Client: The target is the DUF4352 domain-containing protein from Weizmannia sp. CD-2023: MTNDTGNVNNVNDPLTIKQGAKLGNNYGVRLNSVHKDGNELVLTVTLENKEPKKLVISPDLFQLKNNDEEQLDFIRADFNKDLAPGKKMEGTLTYKLTGKAPYRFIATSVHSTADKAEWEIDEKDL

The starting nanobody, numbered sequentially, is: QVQLVESGGGLVQAGGSLRLSCAASGRTDSIFIMGWFRQAPGKERDIVAAIFWRDGDTYYADSVKGRFTISRDNAKNTVYLQMNSLKPEDTAVYYCNARYNDRSAGGLAESWGQGTQVTVSS

Structure prediction before any mutation:
Amino acid sequence: MTNDTGNVNNVNDPLTIKQGAKLGNNYGVRLNSVHKDGNELVLTVTLENKEPKKLVISPDLFQLKNNDEEQLDFIRADFNKDLAPGKKMEGTLTYKLTGKAPYRFIATSVHSTADKAEWEIDEKDL
Amino acid sequence: QVQLVESGGGLVQAGGSLRLSCAASGRTDSIFIMGWFRQAPGKERDIVAAIFWRDGDTYYADSVKGRFTISRDNAKNTVYLQMNSLKPEDTAVYYCNARYNDRSAGGLAESWGQGTQVTVSS
Repeated sequence: MTNDTGNVNNVNDPLTIKQGAKLGNNYGVRLNSVHKDGNELVLTVTLENKEPKKLVISPDLFQLKNNDEEQLDFIRADFNKDLAPGKKMEGTLTYKLTGKAPYRFIATSVHSTADKAEWEIDEKDL
Repeated sequence: QVQLVESGGGLVQAGGSLRLSCAASGRTDSIFIMGWFRQAPGKERDIVAAIFWRDGDTYYADSVKGRFTISRDNAKNTVYLQMNSLKPEDTAVYYCNARYNDRSAGGLAESWGQGTQVTVSS
């Protein structure tokens, strides 16, 4: 165990698809589905902002890694760049499919890098 | 690794201005966010402003929006925080932060500056 920083500090017990996490008490992230589209991996996510302030959404707050701990190249995101207090949205993140499963999807917050959530994506999920 | 060197803090009267600078060195080609955090006595370190490297979008905490401006020098890995209309509530140690990709550290990494004191007197 590398840090005692919340429910994702145990990297041997990551979340699975259709599970959600809270980043701090502040906003929720749920990985709804993952599918392969040719040489691309498309992740559908739901974001919910429970902060009293605007959540800025940038693709740079998300990372997808393969089994070799290599970051997959980000291609595009399909959601708004901000999320008002009390609101939620669904959108997609698309990455170039490189390397082998399992993949790890990591979500972070602009407010603190200690707040993160991780999901494992196995080959059977594709 | 990314190293950060801050400058520009000091004592200023309320209503005044200061400009903070943060120069990044080392493996700066992998930076994707830089920003400023602050910590007042007895409080947690809080985000002030950030700039995203991919598209230049900015984020501001509500308490500083309209008064503070984060910017970067296109030719350098340097960010600035222009602080106008300063209030006593802005008194804090200001820290520069960079988030970058570092495969040897498991992907996502960050660096912090040493901090620079900003004191706003009434």

Consultant: All structures here are computer models, and the binding effects are predicted from them rather than measured.

Client: Identify the impact of R99Y/G106N on binding strength.

Consultant: Predicted strength falls sharply. In the binder's CDR3, R99 hydrogen-bonds to the backbone of target S109 and V110, and G106 bonds through its backbone to target K65. The variant has no reliable pose, so neither edit can be singled out. The starting design remains the incumbent.

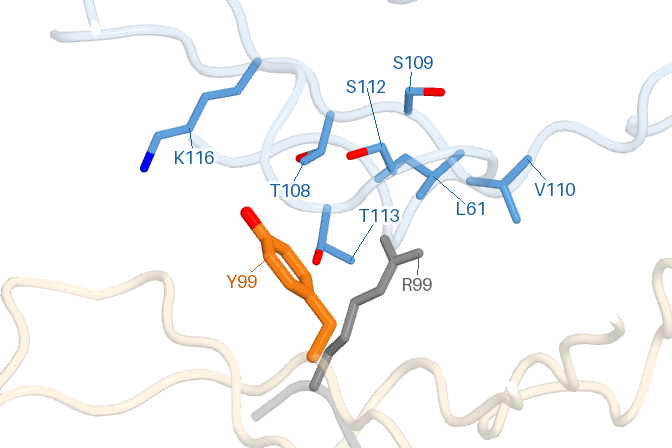
R99Y near target S109, V110 and T113, with the old side chain gray, the new one orange and target residues blue. Dashes in these pictures mark polar contacts in a single prediction; the description keeps to bonds found in a majority of the models.

Client: In what direction, if any, would F32R/D57W/R103N move binding?

Consultant: Far upward, by prediction. In CDR2, W57 trades a salt bridge with target K81 for packing against target I57, S58 and K81. In CDR1, R32 only grazes target D60, while CDR3's N103 leaves target E70 for E69. The broad indole may help, but the credit is shared. All three edits enter the incumbent.

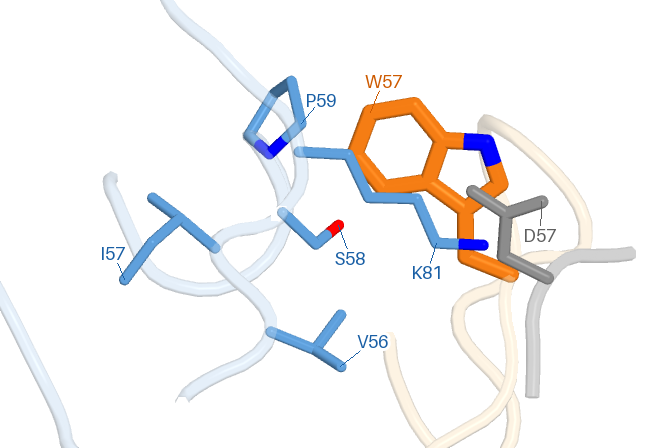
D57W beside target I57, S58 and K81.

Client: Does the R54H/W57S variant bind less or more avidly than the incumbent?

Consultant: More avidly, in the model. CDR2's H54 keeps a backbone hydrogen bond to target D60 but loses arginine's salt bridge, and S57 merely brushes target V56 and S58. These losses don't explain the gain, though they suggest tryptophan is dispensable. Both edits carry forward.

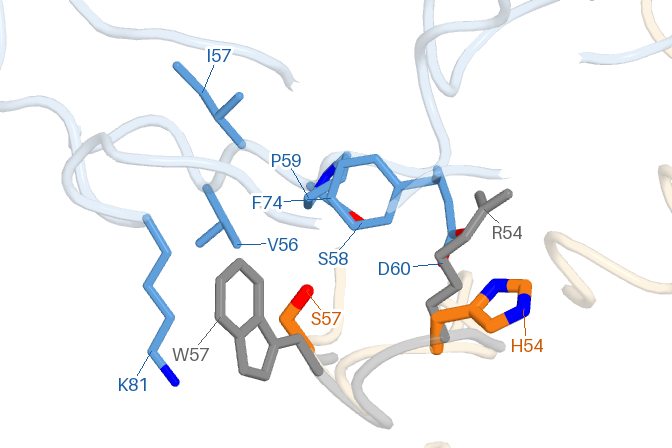
R54H/W57S near target S58, D60, F74 and K81.

Client: What happens if we go with Y59Q/R99N/N103Q?

Consultant: Predicted binding gets much weaker, with no credible pose. In the incumbent, binder Y59 and R99 both rest on target V110, and binder N103 bonds to the backbone of target Q71. Disturbing these together may remove too much support.

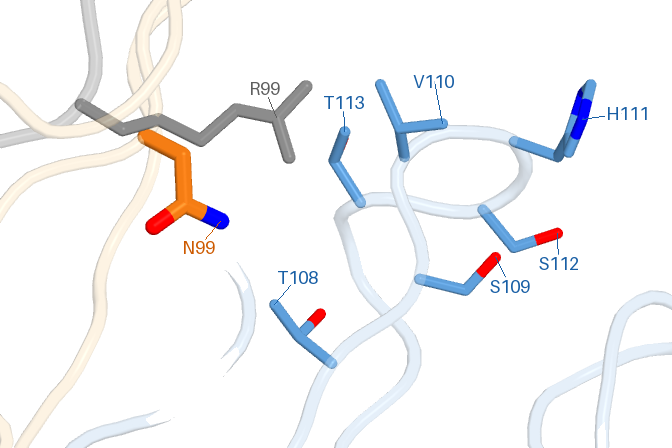
R99N near target S109, V110 and T113.

Client: What is the impact of S57F/Y59F/R99N?

Consultant: Computed strength drops steeply. Binder F57 gains packing on target V56 and K81, and F59 spreads from target V110 onto E51, L55 and H111. But binder N99 only skims target T108, abandoning arginine's contacts along the S109–T113 loop. Asparagine may be too short, though it isn't tested alone.

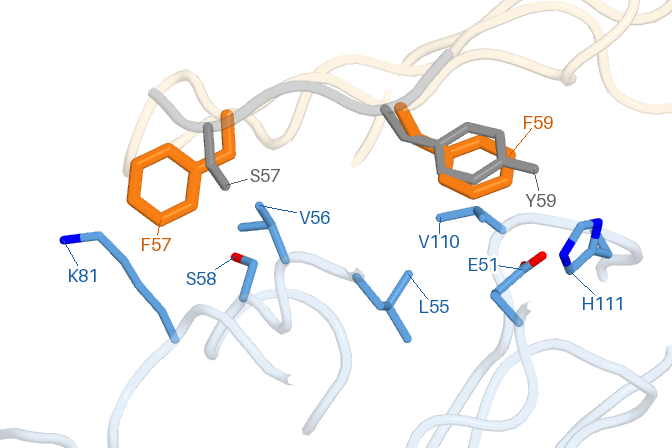
Y59F/S57F among target E51, L55, V56, K81 and H111.

Client: Which way would R32Y move binding?

Consultant: Downward, as modelled. In this incumbent, binder R32 forms a salt bridge with target D60 and hydrogen-bonds to the backbone of target P59 and F62. Tyrosine keeps only the packing on D60, suggesting that this acidic spot prefers a positive hydrogen-bond donor. We keep R32.

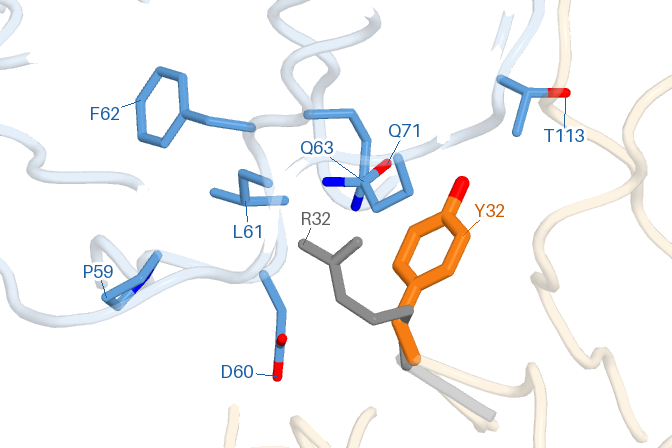
R32Y beside target P59, D60 and F62.

Client: Does R99L bind less or more avidly?

Consultant: Much less avidly, according to the prediction. Leucine still touches target V110 but loses T113 and the backbone hydrogen bonds, while binder F52 and Y59 lose their packing on V110. Its shorter, branched shape may fit this loop poorly.

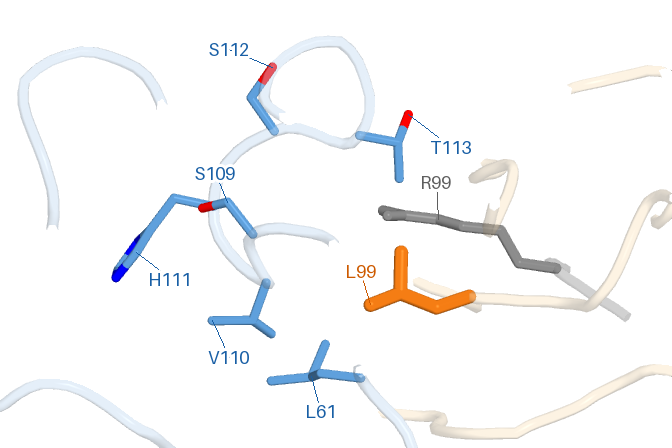
R99L near target V110 and T113.

Client: What happens with D55N/R99Q?

Consultant: Expected binding gets far weaker. Binder Q99 hydrogen-bonds to target T108 and the S109 backbone and packs against T113, but loses V110. Binder position 55 goes from no stable contact to light touches around target S58. Elsewhere, CDR3 loses bonds to target Q63 and T113, so glutamine's polar contacts apparently don't compensate. The incumbent stands.

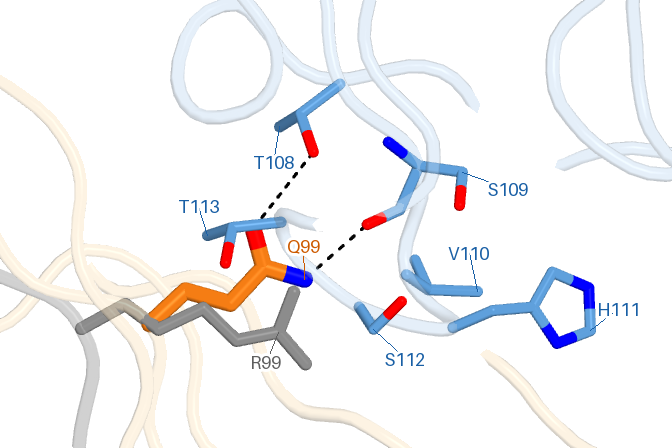
R99Q near target T108, S109 and T113.

Client: Identify the impact of W53P/R99D/E110S.

Consultant: Predicted strength decreases greatly, and no dependable pose emerges. Binder W53 bonds through its backbone to target D60, and proline lacks a backbone NH to donate. Binder R99 and E110 both contact target T113, which shorter side chains may not reach. Any of these could be responsible.

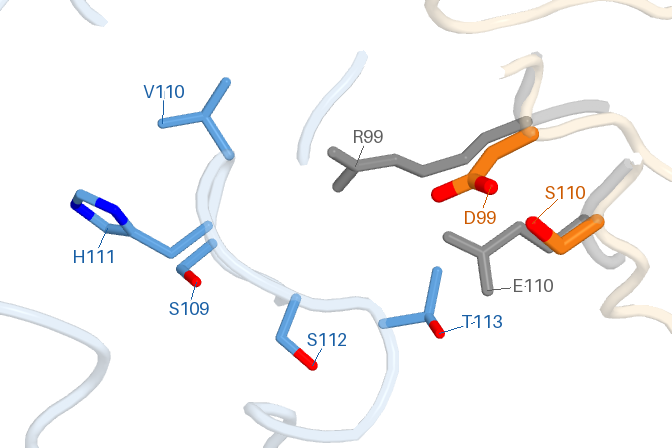
R99D/E110S near target V110 and T113, with the variant laid onto the earlier design's pose.

Client: In what direction would F52N/G106T take binding?

Consultant: Far downward, computationally, without a trustworthy pose. The ring of binder F52 lies against target S58, D60, L61 and V110, a partly hydrophobic patch that asparagine would probably cover poorly. Threonine may also restrict the backbone at binder G106, which bonds to target R104.

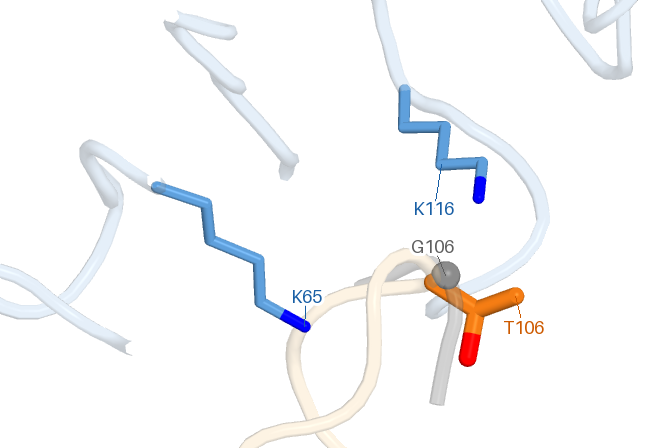
G106T near target K65 and K116, with the variant laid onto the earlier design's pose.

Client: Is R32N/H54K a less or more avid binder?

Consultant: Far less avid, the model says, and it finds no convincing pose. Binder R32 and H54 both engage target D60. Asparagine cannot form arginine's salt bridge, and lysine at 54 evidently doesn't rescue the pair.

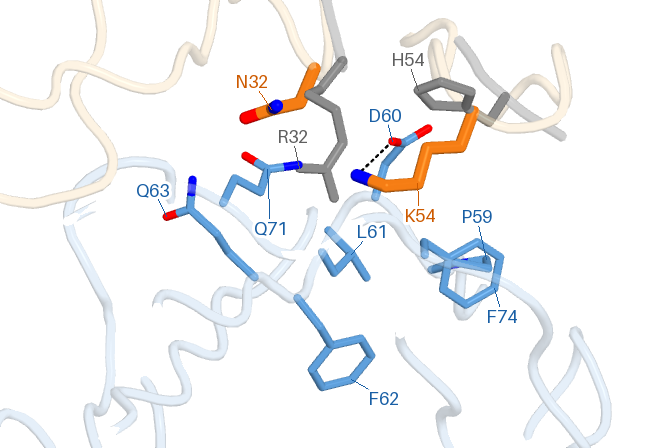
H54K/R32N around target P59, D60 and F74.

Client: What if we go with F52R/N103R/A105D?

Consultant: Modelled binding weakens severely, again with no settled pose. This puts a charge where binder F52 meets target L61 and V110, and alters N103 and A105, which bond to target Q71 and K65. Burying that charge could be costly, but the effects can't be separated.

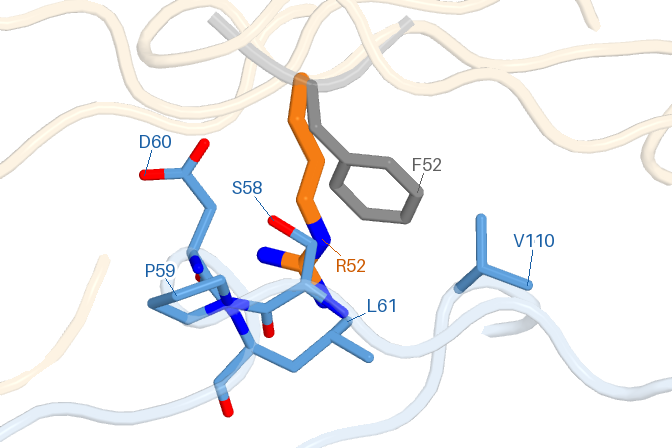
F52R near target D60, L61 and V110, with the variant laid onto the earlier design's pose.

Client: What impact does G107Y have?

Consultant: Predicted strength decreases sharply. Binder G107 hardly touches the target, whereas tyrosine packs against target I106 and K116 and hydrogen-bonds to E118. However, binder N103 loses target E69, and binder G106 switches from target R104 to K65. Glycine may permit a CDR3 shape worth more than the added contacts.

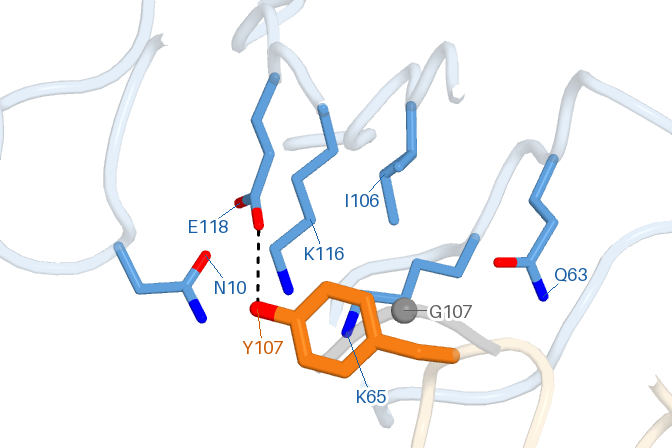
G107Y beside target I106, K116 and E118.

Client: Where would D55G move binding?

Consultant: Downward, by prediction. Neither residue at this CDR2 position holds a lasting target contact, and although binder N103 loses target E69, the contacts offer no clear explanation. D55 stays.

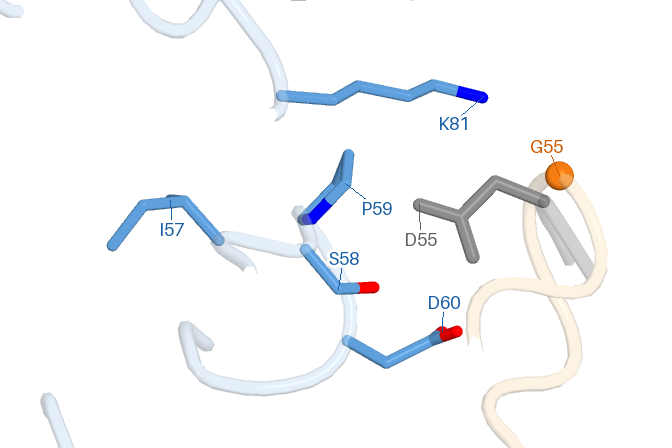
D55G near target S58, D60 and K81.

Client: Does R32F/I33F bind less or more avidly?

Consultant: Much less avidly, as computed. Binder F32 still packs against target D60 but forfeits the salt bridge and backbone bonds, while position 33 moves from target D60 to V110. Binder D62 also loses its salt bridge with target K53. Extra aromatic surface seems a poor substitute for those polar contacts.

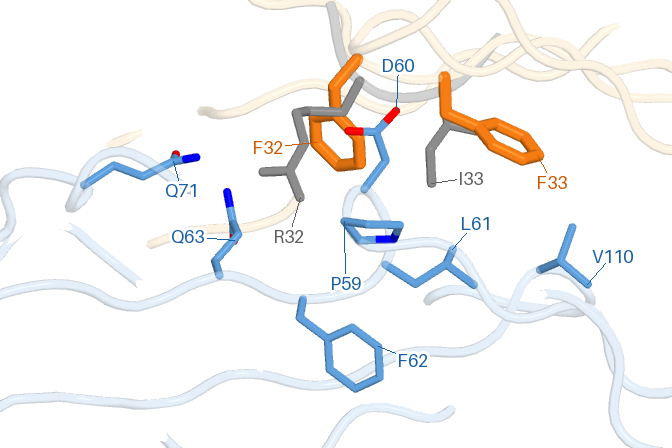
R32F/I33F near target D60, F62 and V110.

Client: What happens if we go with R99M?

Consultant: Predicted binding improves greatly. Methionine gives up arginine's hydrogen bonds to the target S109 and V110 backbone and packs against S112 and T113. Binder F37 gains packing on target H111, and binder Y59 hydrogen-bonds to target E51. Given leucine's result, I infer that a long, flexible, unbranched side chain suits this site and needs no charge. M99 joins the incumbent.

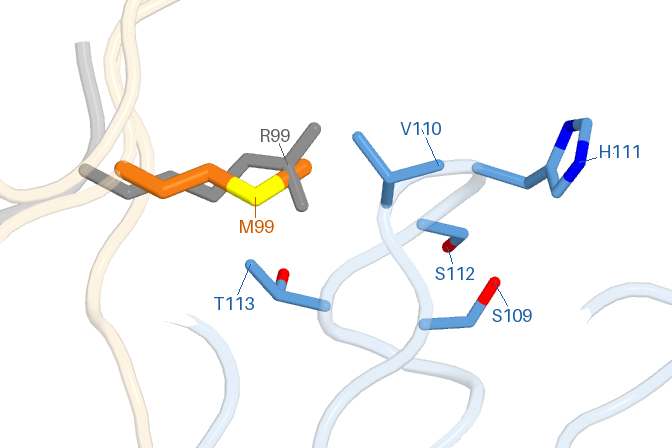
R99M beside target S112 and T113.

Client: Identify the impact of R32K/N103S/G106N.

Consultant: Expected strength falls steeply. Despite its charge, binder K32 packs against target D60 without a salt bridge. Binder S103 loses target E69 and Q71, just brushing K65. Binder N106 adds hydrogen bonds to target R104, K116 and E118, apparently too little to offset the losses.

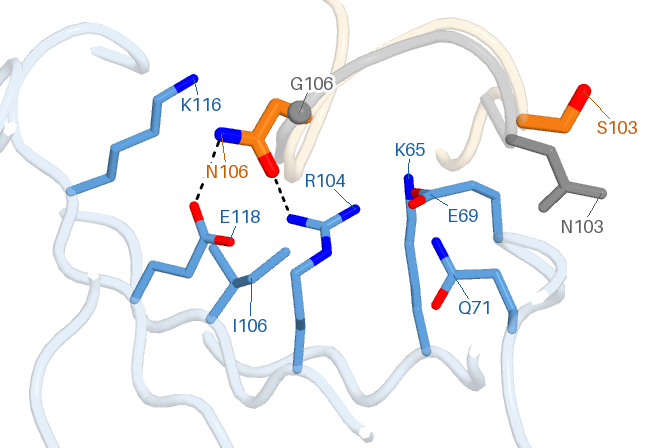
G106N/N103S near target E69, Q71, R104 and E118.

Client: Which design comes out best overall?

Consultant: The incumbent from round 16, carrying F32R/R54H/D57S/R99M/R103N. Its modelled interface is confident, and it is predicted to bind far better than the start: QVQLVESGGGLVQAGGSLRLSCAASGRTDSIRIMGWFRQAPGKERDIVAAIFWHDGSTYYADSVKGRFTISRDNAKNTVYLQMNSLKPEDTAVYYCNAMYNDNSAGGLAESWGQGTQVTVSS

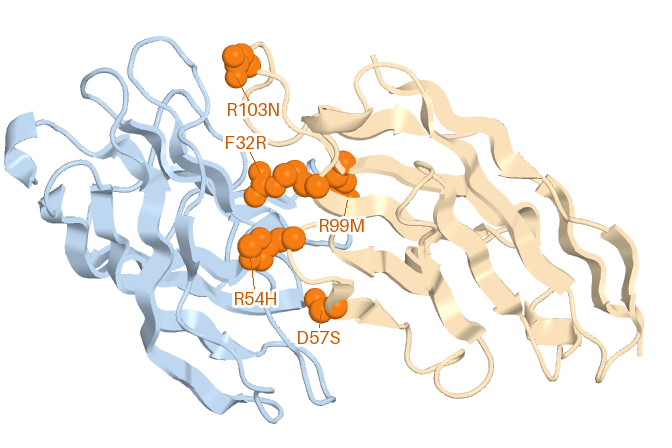
The whole final complex, with the target pale blue, the binder pale orange and side chains that differ from the start as orange spheres.

Client: What does this target want from a binder?

Consultant: The predictions favor surrounding target D60 with arginine at binder 32 and backbone hydrogen bonds from W53 and H54. Around target V110 and H111, they favor hydrophobic packing from binder F37, I47, F52 and Y59, though edits at 52 and 59 come only in combinations. At binder 99 they prefer methionine against target S112 and T113, with binder E110 also bonding to T113. At the edges, binder D62 pairs with target K53, N103 meets target E69 and Q71, and CDR3's backbone bonds to target K65.

They argue against short or branched side chains at binder 99, aromatics at 32, glycine at 55 and bulk at 107, and every variant replacing binder G106 fares badly. Added contacts alone don't ensure better predicted binding, especially when existing ones are displaced.